# Substitutions in a minibinder against a Hymenobacter STAS/SEC14 domain-containing protein

The target is a STAS/SEC14 domain-containing protein from Hymenobacter.

Target sequence: MPMALHTLYDAPTLTISYDYANDWLYLDWHGALDDESVMTGALKLLELLKQQNCSKVLNDNTRITGLWADAAKWGSDVFFPMLYEAGCRYFSWVYSPERYSQLSAQLAVQHTTAGITIMTFQSLDTATEWLQRM

Starting minibinder sequence: SNASGFEGKTFVMKDADESVVERVVKASGLSDEQKKILREILREYIAKAKADPLRRDKTVSLLDFAKTFIFLARKVLSGEIKELSDINLGIR

Predicted starting complex, target first:
Amino acid sequence: MPMALHTLYDAPTLTISYDYANDWLYLDWHGALDDESVMTGALKLLELLKQQNCSKVLNDNTRITGLWADAAKWGSDVFFPMLYEAGCRYFSWVYSPERYSQLSAQLAVQHTTAGITIMTFQSLDTATEWLQRM
Amino acid sequence: SNASGFEGKTFVMKDADESVVERVVKASGLSDEQKKILREILREYIAKAKADPLRRDKTVSLLDFAKTFIFLARKVLSGEIKELSDINLGIR
């Protein structure tokens, strides 16, 4: 399904857009990430999710590299609970093909205690279709 | 998915057993081949989740659970998810 995007935030490692066809936030990460860039982008997502009043996020890691294990632990312990309180209920996550970035994402998903339903996928199309059904 | 009767129903992951599996499979409307895949995926996920301290005490929406795994079973057979190893079972 084609996206219908309106860009809300555009930074060197992350573009966040509202998809007005699907009523969710789309996170297009790019480049070599580190803990600081991941945490900065996550907090921007929190701000925009509150403003848009969205319950769904499509998180696209297909174009990233880098190891961000500390940010992943922070994500599971701190960020995802805050995101849940802000109204997020469904979080569809497309893995990076790069092993260390994929492992970082797995750590965050495995250890989260938040009530968000998070699913991970290898392809953007599959991730999109799942999120549409939720 | 014909999981409409699941709306509002929940289960605690540690209590999940074959009855949850067969409820989802029976409601799925899938072919027999797809039902076999669905059973395998459900059994694997439940076994791992019951052994995981972070997941075993969690209350799970039966509707969300069914929608997700019926969707995954269809995608495995269609080839859009190429193998069971490509399915990431990180539902909280």

All structures and binding effects described here are computational predictions, not measurements.

(1) The first design changes the binder's glutamate 80 to leucine and asparagine 88 to valine, both in loops. Computed binding goes down relative to the starting design. Glu80 originally lies near the like charge of target Glu129, while Asn88 has no consistent partner. Removing a repulsion might be expected to help, but the variant cannot be placed reliably on the target, and the effects of the two substitutions cannot be separated. The starting sequence remains the best design so far.

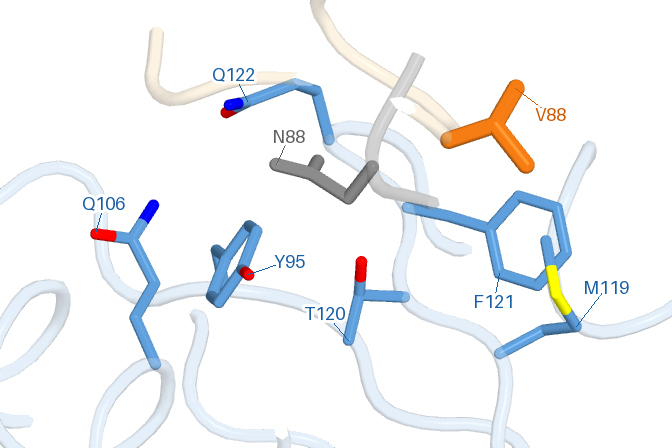
Binder asparagine 88 to valine near target Tyr95, Gln106 and Thr120, with the old side chain in gray, the new one in orange and target residues in blue. Each close-up shows one of several predicted models, with close polar atoms joined by dashes; the discussion ignores those that don't recur across predictions.

(2) Changing phenylalanine 71 to asparagine and lysine 75 to isoleucine, both in the binder's third helix, leaves computed binding about level. Phe71 originally rests against target Thr126, Glu129, Trp130 and Arg133, and Lys75 forms a salt bridge with target Glu129. In the variant the binder shifts: Asn71 hydrogen-bonds to the backbone of target Arg133, and Ile75 lies against target Glu129, Trp130 and Arg133. Binder Leu72 also reaches Trp130, while binder Asp64 loses its hold on target Tyr90 and Met134. Gains and losses appear to cancel, and neither substitution is kept.

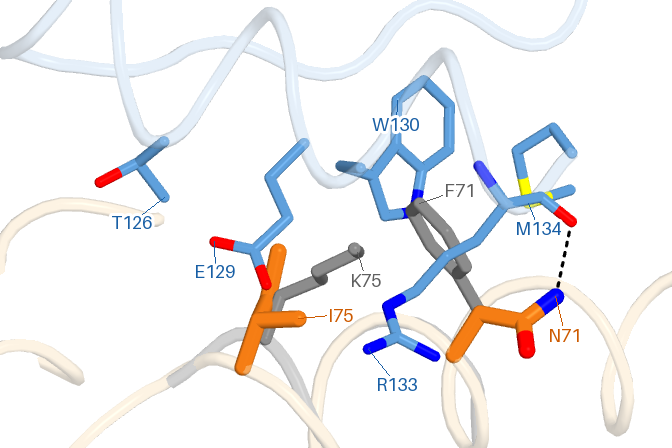
Binder phenylalanine 71 to asparagine and lysine 75 to isoleucine beside target Glu129, Trp130 and Arg133, with the old binder superposed on the new pose.

(3) With the binder loop substitutions asparagine 88 to alanine and glycine 90 to alanine, computed binding goes down. Neither original residue touches the target consistently, and the variant has no dependable bound arrangement, so contacts do not explain the result. Glycine and asparagine both adopt backbone angles that are less favorable for alanine, which may matter to the shape of this loop.

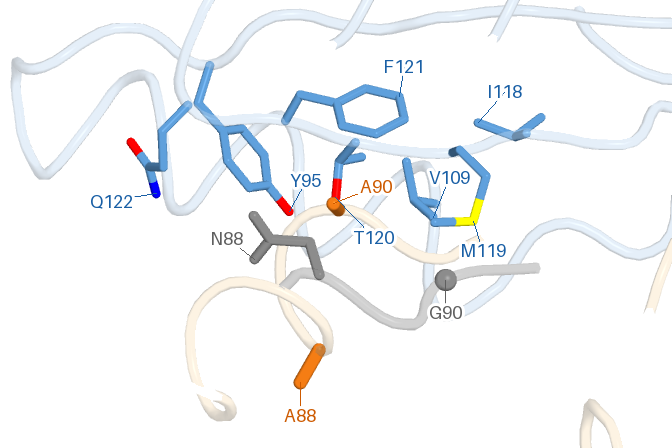
Binder asparagine 88 to alanine and glycine 90 to alanine, overlaid on the earlier pose near target Val109, Ile118 and Thr120.

(4) A substitution of phenylalanine 71 to arginine in the binder's third helix lowers computed binding. The aromatic ring that covers target Trp130 and its helical neighbors gives way to a flexible, positively charged side chain. Lost packing and the nearby charge of target Arg133 are plausible causes, although the modelled complex is too uncertain to show the new contacts.

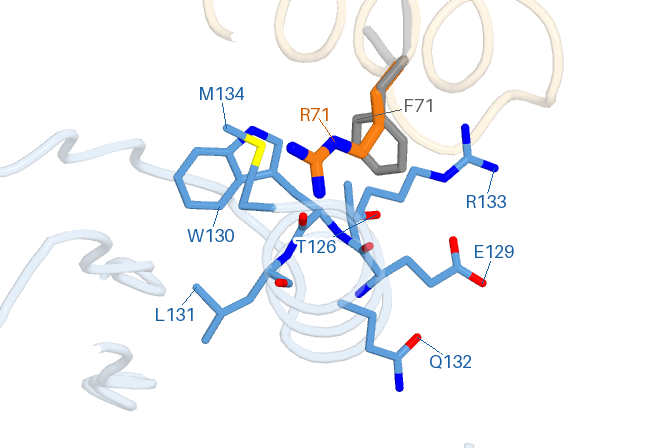
Binder phenylalanine 71 to arginine, overlaid on the earlier pose beside target Glu129, Trp130 and Arg133.

(5) The binder's asparagine 88 to alanine is next made alone, and computed binding falls. The variant finds no well-defined position on the target, so this substitution is harmful even with binder Gly90 intact. Asn88 has no stable target contact in the starting design, leaving the cause open.

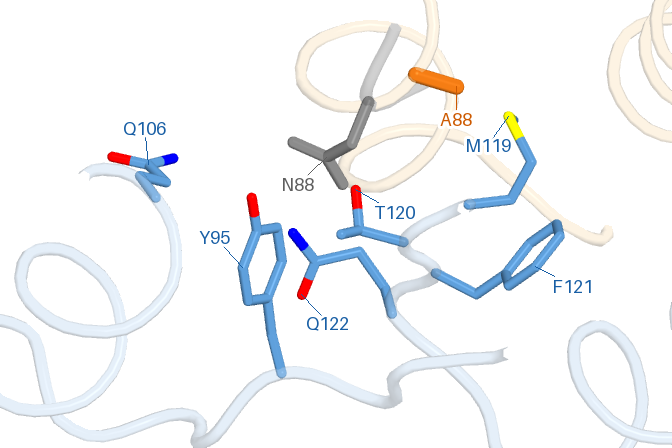
Binder asparagine 88 to alanine, set on the earlier pose near target Tyr95, Gln106 and Thr120.

(6) Changing binder phenylalanine 71 to serine sends computed binding down. Serine is small and polar, and probably leaves bare the surface that the ring covers between target Thr126 and Arg133, though its own contacts cannot be assigned. The polar asparagine of design 2 may be tolerated because Ile75 accompanies it and supplies nonpolar contact with the same target helix.

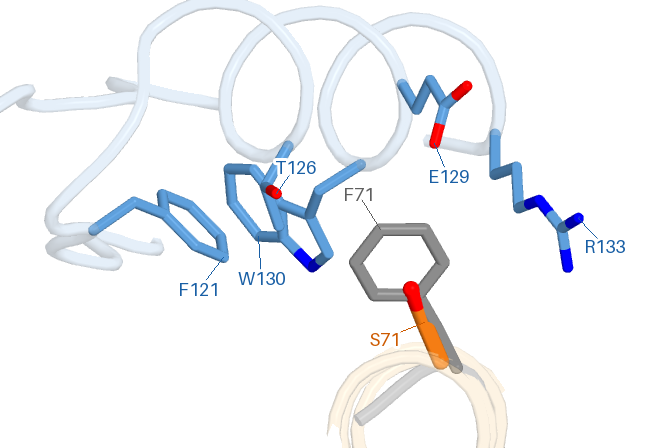
Binder phenylalanine 71 to serine, set on the earlier pose beside target Phe121, Thr126 and Trp130.

(7) For phenylalanine 71 to lysine in the binder, computed binding goes down. No trustworthy bound structure emerges. Lysine has a long aliphatic stem, but as with arginine, a flexible cation seems a poor replacement for a flat ring against target Trp130 and Arg133, even with the target's acidic Glu129 close by.

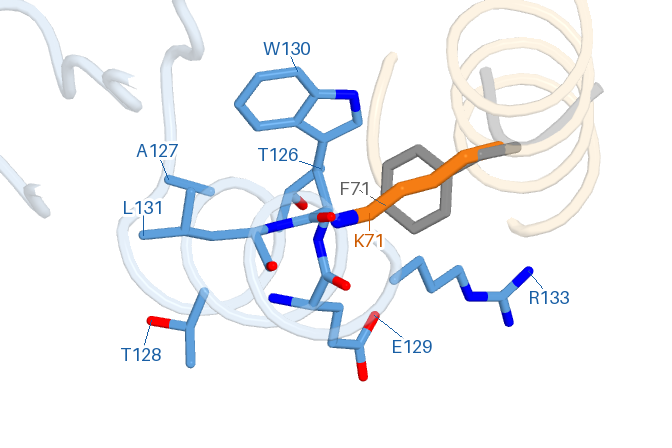
Binder phenylalanine 71 to lysine, overlaid on the earlier pose beside target Glu129, Trp130 and Arg133.

(8) This design changes aspartate 86 to proline in the binder's C-terminal loop, and computed binding drops. Asp86 only grazes target Gln122 in the starting design, too little to account for the loss, and the variant's placement is unresolved. Proline removes both the carboxylate and the backbone amide hydrogen and restricts the chain, any of which could matter.

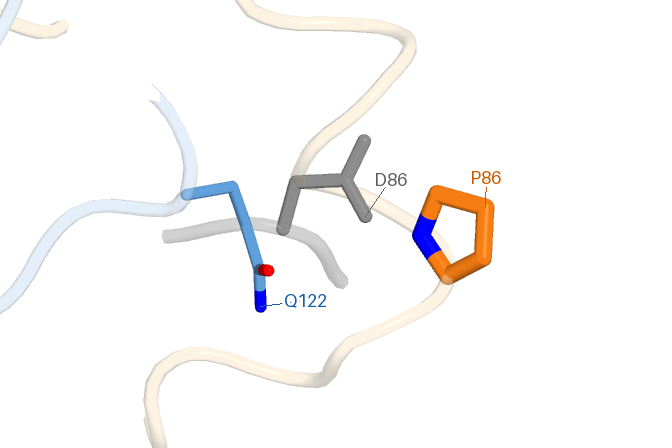
Binder aspartate 86 to proline, set on the earlier pose near target Gln122.

(9) On changing binder asparagine 88 to leucine, computed binding goes down. The complex is poorly defined, and there is no original contact to explain why. Leucine is close to asparagine in size, so this result, together with those for alanine and, less directly, valine, suggests that the loop needs the polar amide or the backbone shape that asparagine allows.

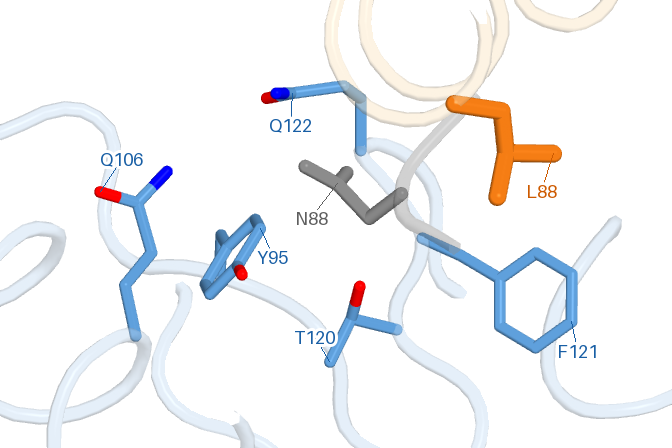
Binder asparagine 88 to leucine, overlaid on the earlier pose near target Tyr95, Gln106 and Thr120.

(10) Phenylalanine 71 to tyrosine is combined with glutamate 80 to alanine in the binder, and computed binding declines. Tyrosine keeps the ring that meets target Trp130 but adds a hydroxyl, while alanine removes the negative charge near target Glu129. With no reliable structure for the variant, either could be responsible. Both designs that replace Glu80 fare worse, but neither tests it alone.

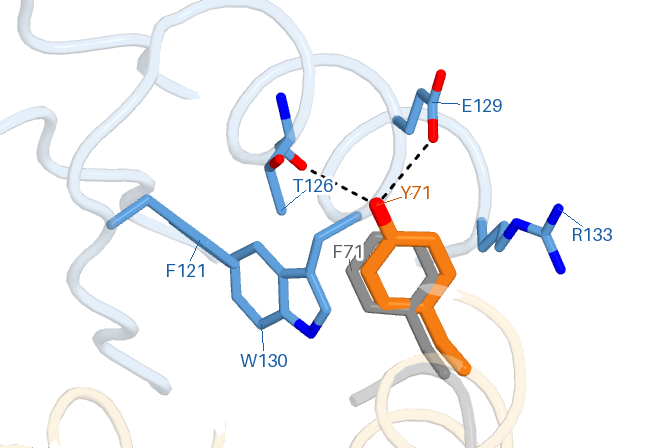
Binder phenylalanine 71 to tyrosine among target Phe121, Thr126, Glu129, Trp130 and Arg133.

(11) Aspartate 64 to serine, in the binder's third helix, brings computed binding down. Asp64 hydrogen-bonds to target Tyr90 and sits against both that ring and target Met134. The shorter, neutral serine may be unable to preserve these contacts, although the variant's position is too doubtful to confirm this.

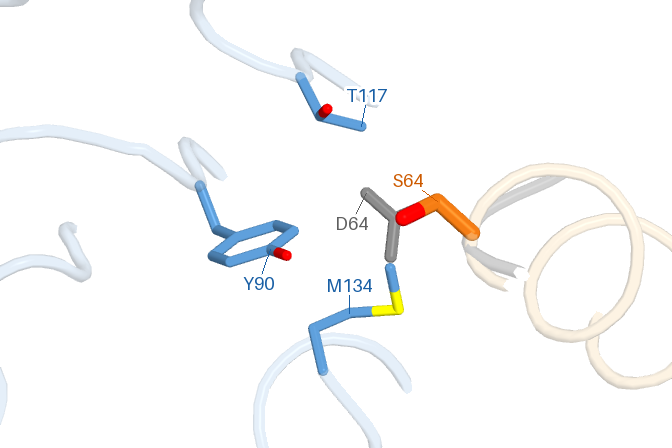
Binder aspartate 64 to serine, set on the earlier pose beside target Tyr90, Thr117 and Met134.

(12) At the binder's C-terminus, arginine 92 to proline leaves computed binding essentially unchanged. Neither residue makes a lasting contact with the target in this setting, which fits the neutral result. The substitution is not carried forward.

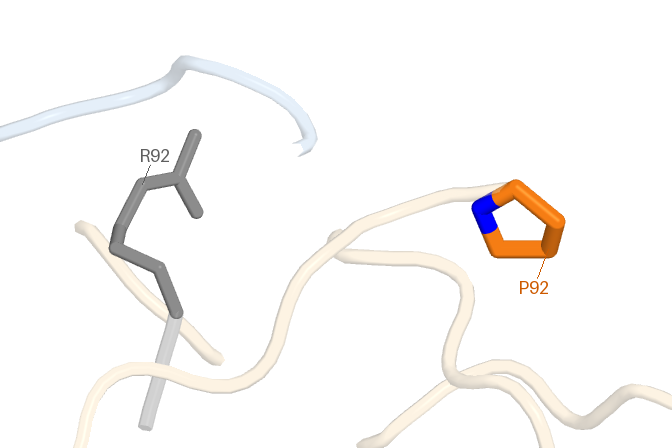
Binder arginine 92 to proline, with the old binder superposed on the new pose and no target residue near enough to draw.

(13) When the binder's aspartate 64 is changed to glutamine, computed binding goes down. Glutamine can form hydrogen bonds, but the variant settles into no clear arrangement that would show one to target Tyr90. Since a shorter and a longer neutral residue both fare worse, the site probably favors the reach of aspartate, its charge, or both. The starting sequence is still the best design so far.

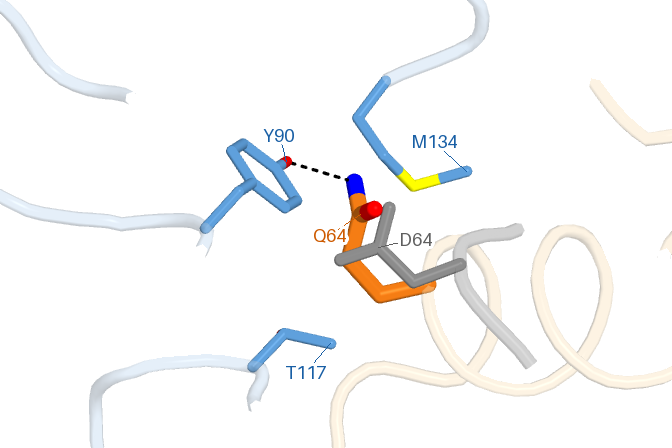
Binder aspartate 64 to glutamine beside target Tyr90, Thr117 and Met134.

(14) This design changes leucine 89 to phenylalanine in the binder's C-terminal loop, and computed binding goes up sharply. Leu89 has no regular partner, whereas Phe89 lies against Thr117 on a target strand. Elsewhere, binder Arg55 gains hydrogen bonds to the backbone of target Val109 and Gln110, and binder Lys58 to that of target Ala114. The broad, rigid ring may anchor its own loop and so help the binder's neighboring loop to seat. This becomes the best design so far, and Phe89 is carried forward.

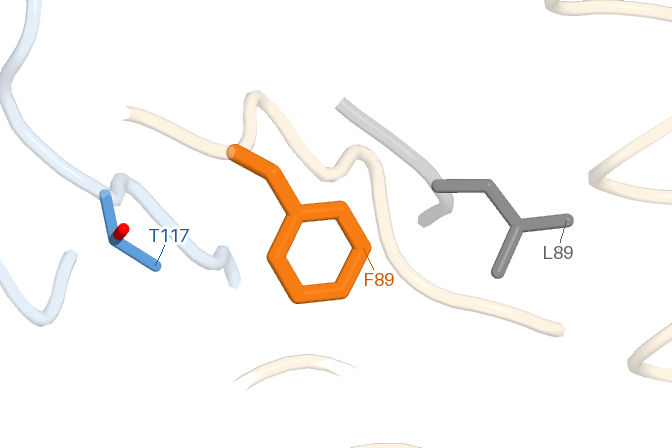
Binder leucine 89 to phenylalanine beside target Thr117, with the old binder superposed on the new pose.

(15) Serine 78 to alanine in the binder's third helix, together with serine 85 to proline in the following loop, raises computed binding by a large margin. Position 78 has no persistent target contact before or after. Ser85 touches target Thr120 and hydrogen-bonds to its backbone, whereas Pro85 only brushes target Met119 and Thr120; binder Asn88 meanwhile gains contact with target Ile118. These changes hardly explain so large a gain. Alanine may stabilize the helix and proline may hold the loop in a suitable shape, but neither can be credited alone. Both are kept in the new best design so far.

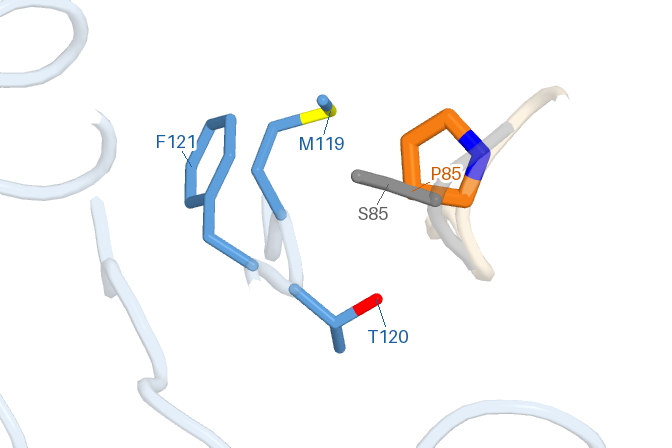
Binder serine 85 to proline beside target Met119, Thr120 and Phe121.

(16) With aspartate 86 to tyrosine and arginine 92 to tryptophan in the binder's C-terminal loop, computed binding goes down steeply. In the best design so far, Asp86 is closely engaged, hydrogen-bonding to target Tyr95, Gln106 and Gln110. Tyr86 loses these bonds, though it keeps the backbone pairing with target Thr120 and contact with target Val109 and Gln110. Trp92 removes a positive charge near target Arg89 and both touches and hydrogen-bonds to target Tyr90. Binder Asn88 gains hydrogen bonds to the target backbone, but binder Arg55 loses its own to Val109 and Gln110, and binder Leu54 parts from target Thr113. Loss of the polar network around Asp86 is a likely cause, though the paired substitutions leave this unproven. Neither is retained.

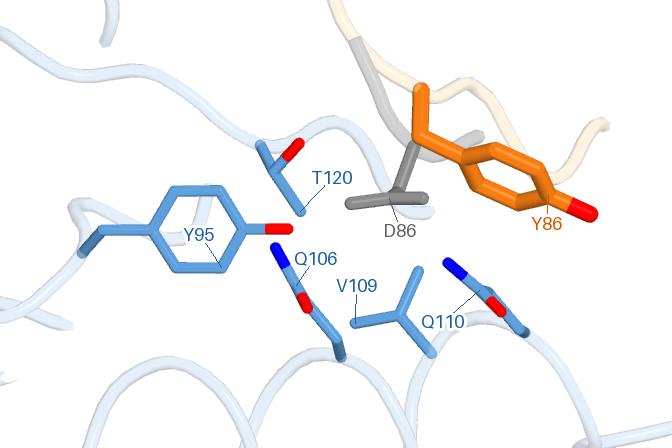
Binder aspartate 86 to tyrosine among target Tyr95, Gln106, Val109, Gln110 and Thr120.

(17) Changing arginine 74 to glutamate in the binder's third helix makes computed binding go up. Arg74 has no settled contact with the target, whereas Glu74 forms a salt bridge with target Arg133. Binder Lys75 no longer touches target Thr126, but the new charge pair appears to outweigh that loss, and the substitution is kept.

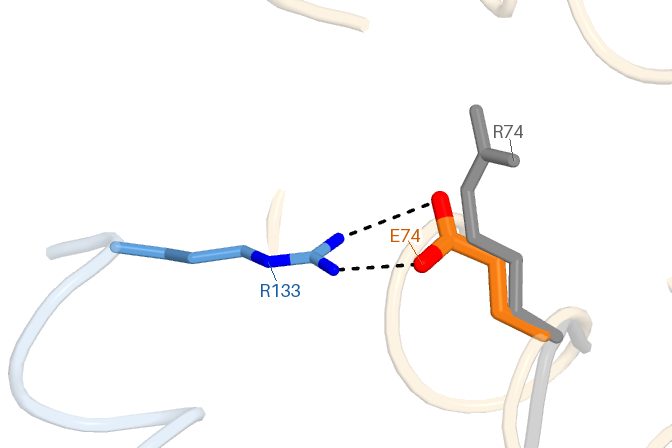
Binder arginine 74 to glutamate beside target Arg133.

Design 17 is the best overall, with computed binding far above that of the starting design. It carries arginine 74 to glutamate, serine 78 to alanine, serine 85 to proline and leucine 89 to phenylalanine.

Its sequence is: SNASGFEGKTFVMKDADESVVERVVKASGLSDEQKKILREILREYIAKAKADPLRRDKTVSLLDFAKTFIFLAEKVLAGEIKELPDINFGIR

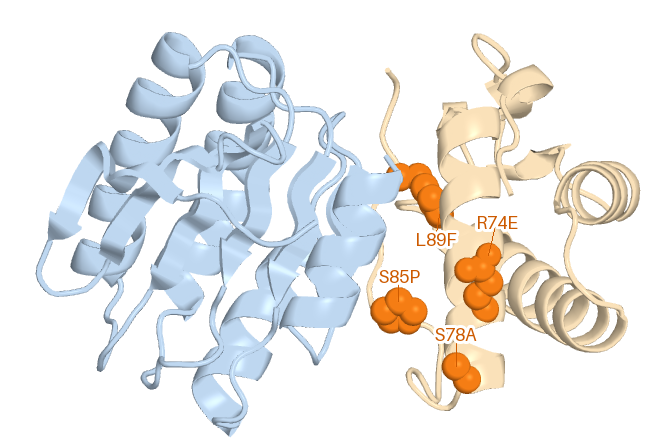
The whole final complex, with the target in pale blue, the binder in pale orange and side chains that differ from the starting design as orange spheres.

The predictions favor a binder that engages this target through a helix and the loops on either side. On the helix, they favor phenylalanine at 71 against target Phe121, Trp130 and their neighbors, and aspartate at 64 to bond with target Tyr90. Binder Thr68 and Leu72 cover target Met119, while an acid at 74 and a base at 75 complement target Arg133 and Glu129, respectively.

In the C-terminal loop, whose backbone pairs with target Gly115, Ile118 and Thr120, the predictions favor an aromatic ring at 89 against target Thr117 and compact polar residues at 86 and 88. In the best design, Asp86 bonds to target Tyr95, Gln106 and Gln110, and Asn88 to the backbone of target Ala114 and Ile116. Binder Ala78 and Pro85 are favored as a pair, and in the preceding loop Arg55 and Lys58 donate hydrogen bonds to the target backbone. Predicted binding suffers with serine or a basic residue at 71, serine or glutamine at 64, proline and possibly tyrosine at 86, and nonpolar residues at 88, even where the original residue appears to make little contact.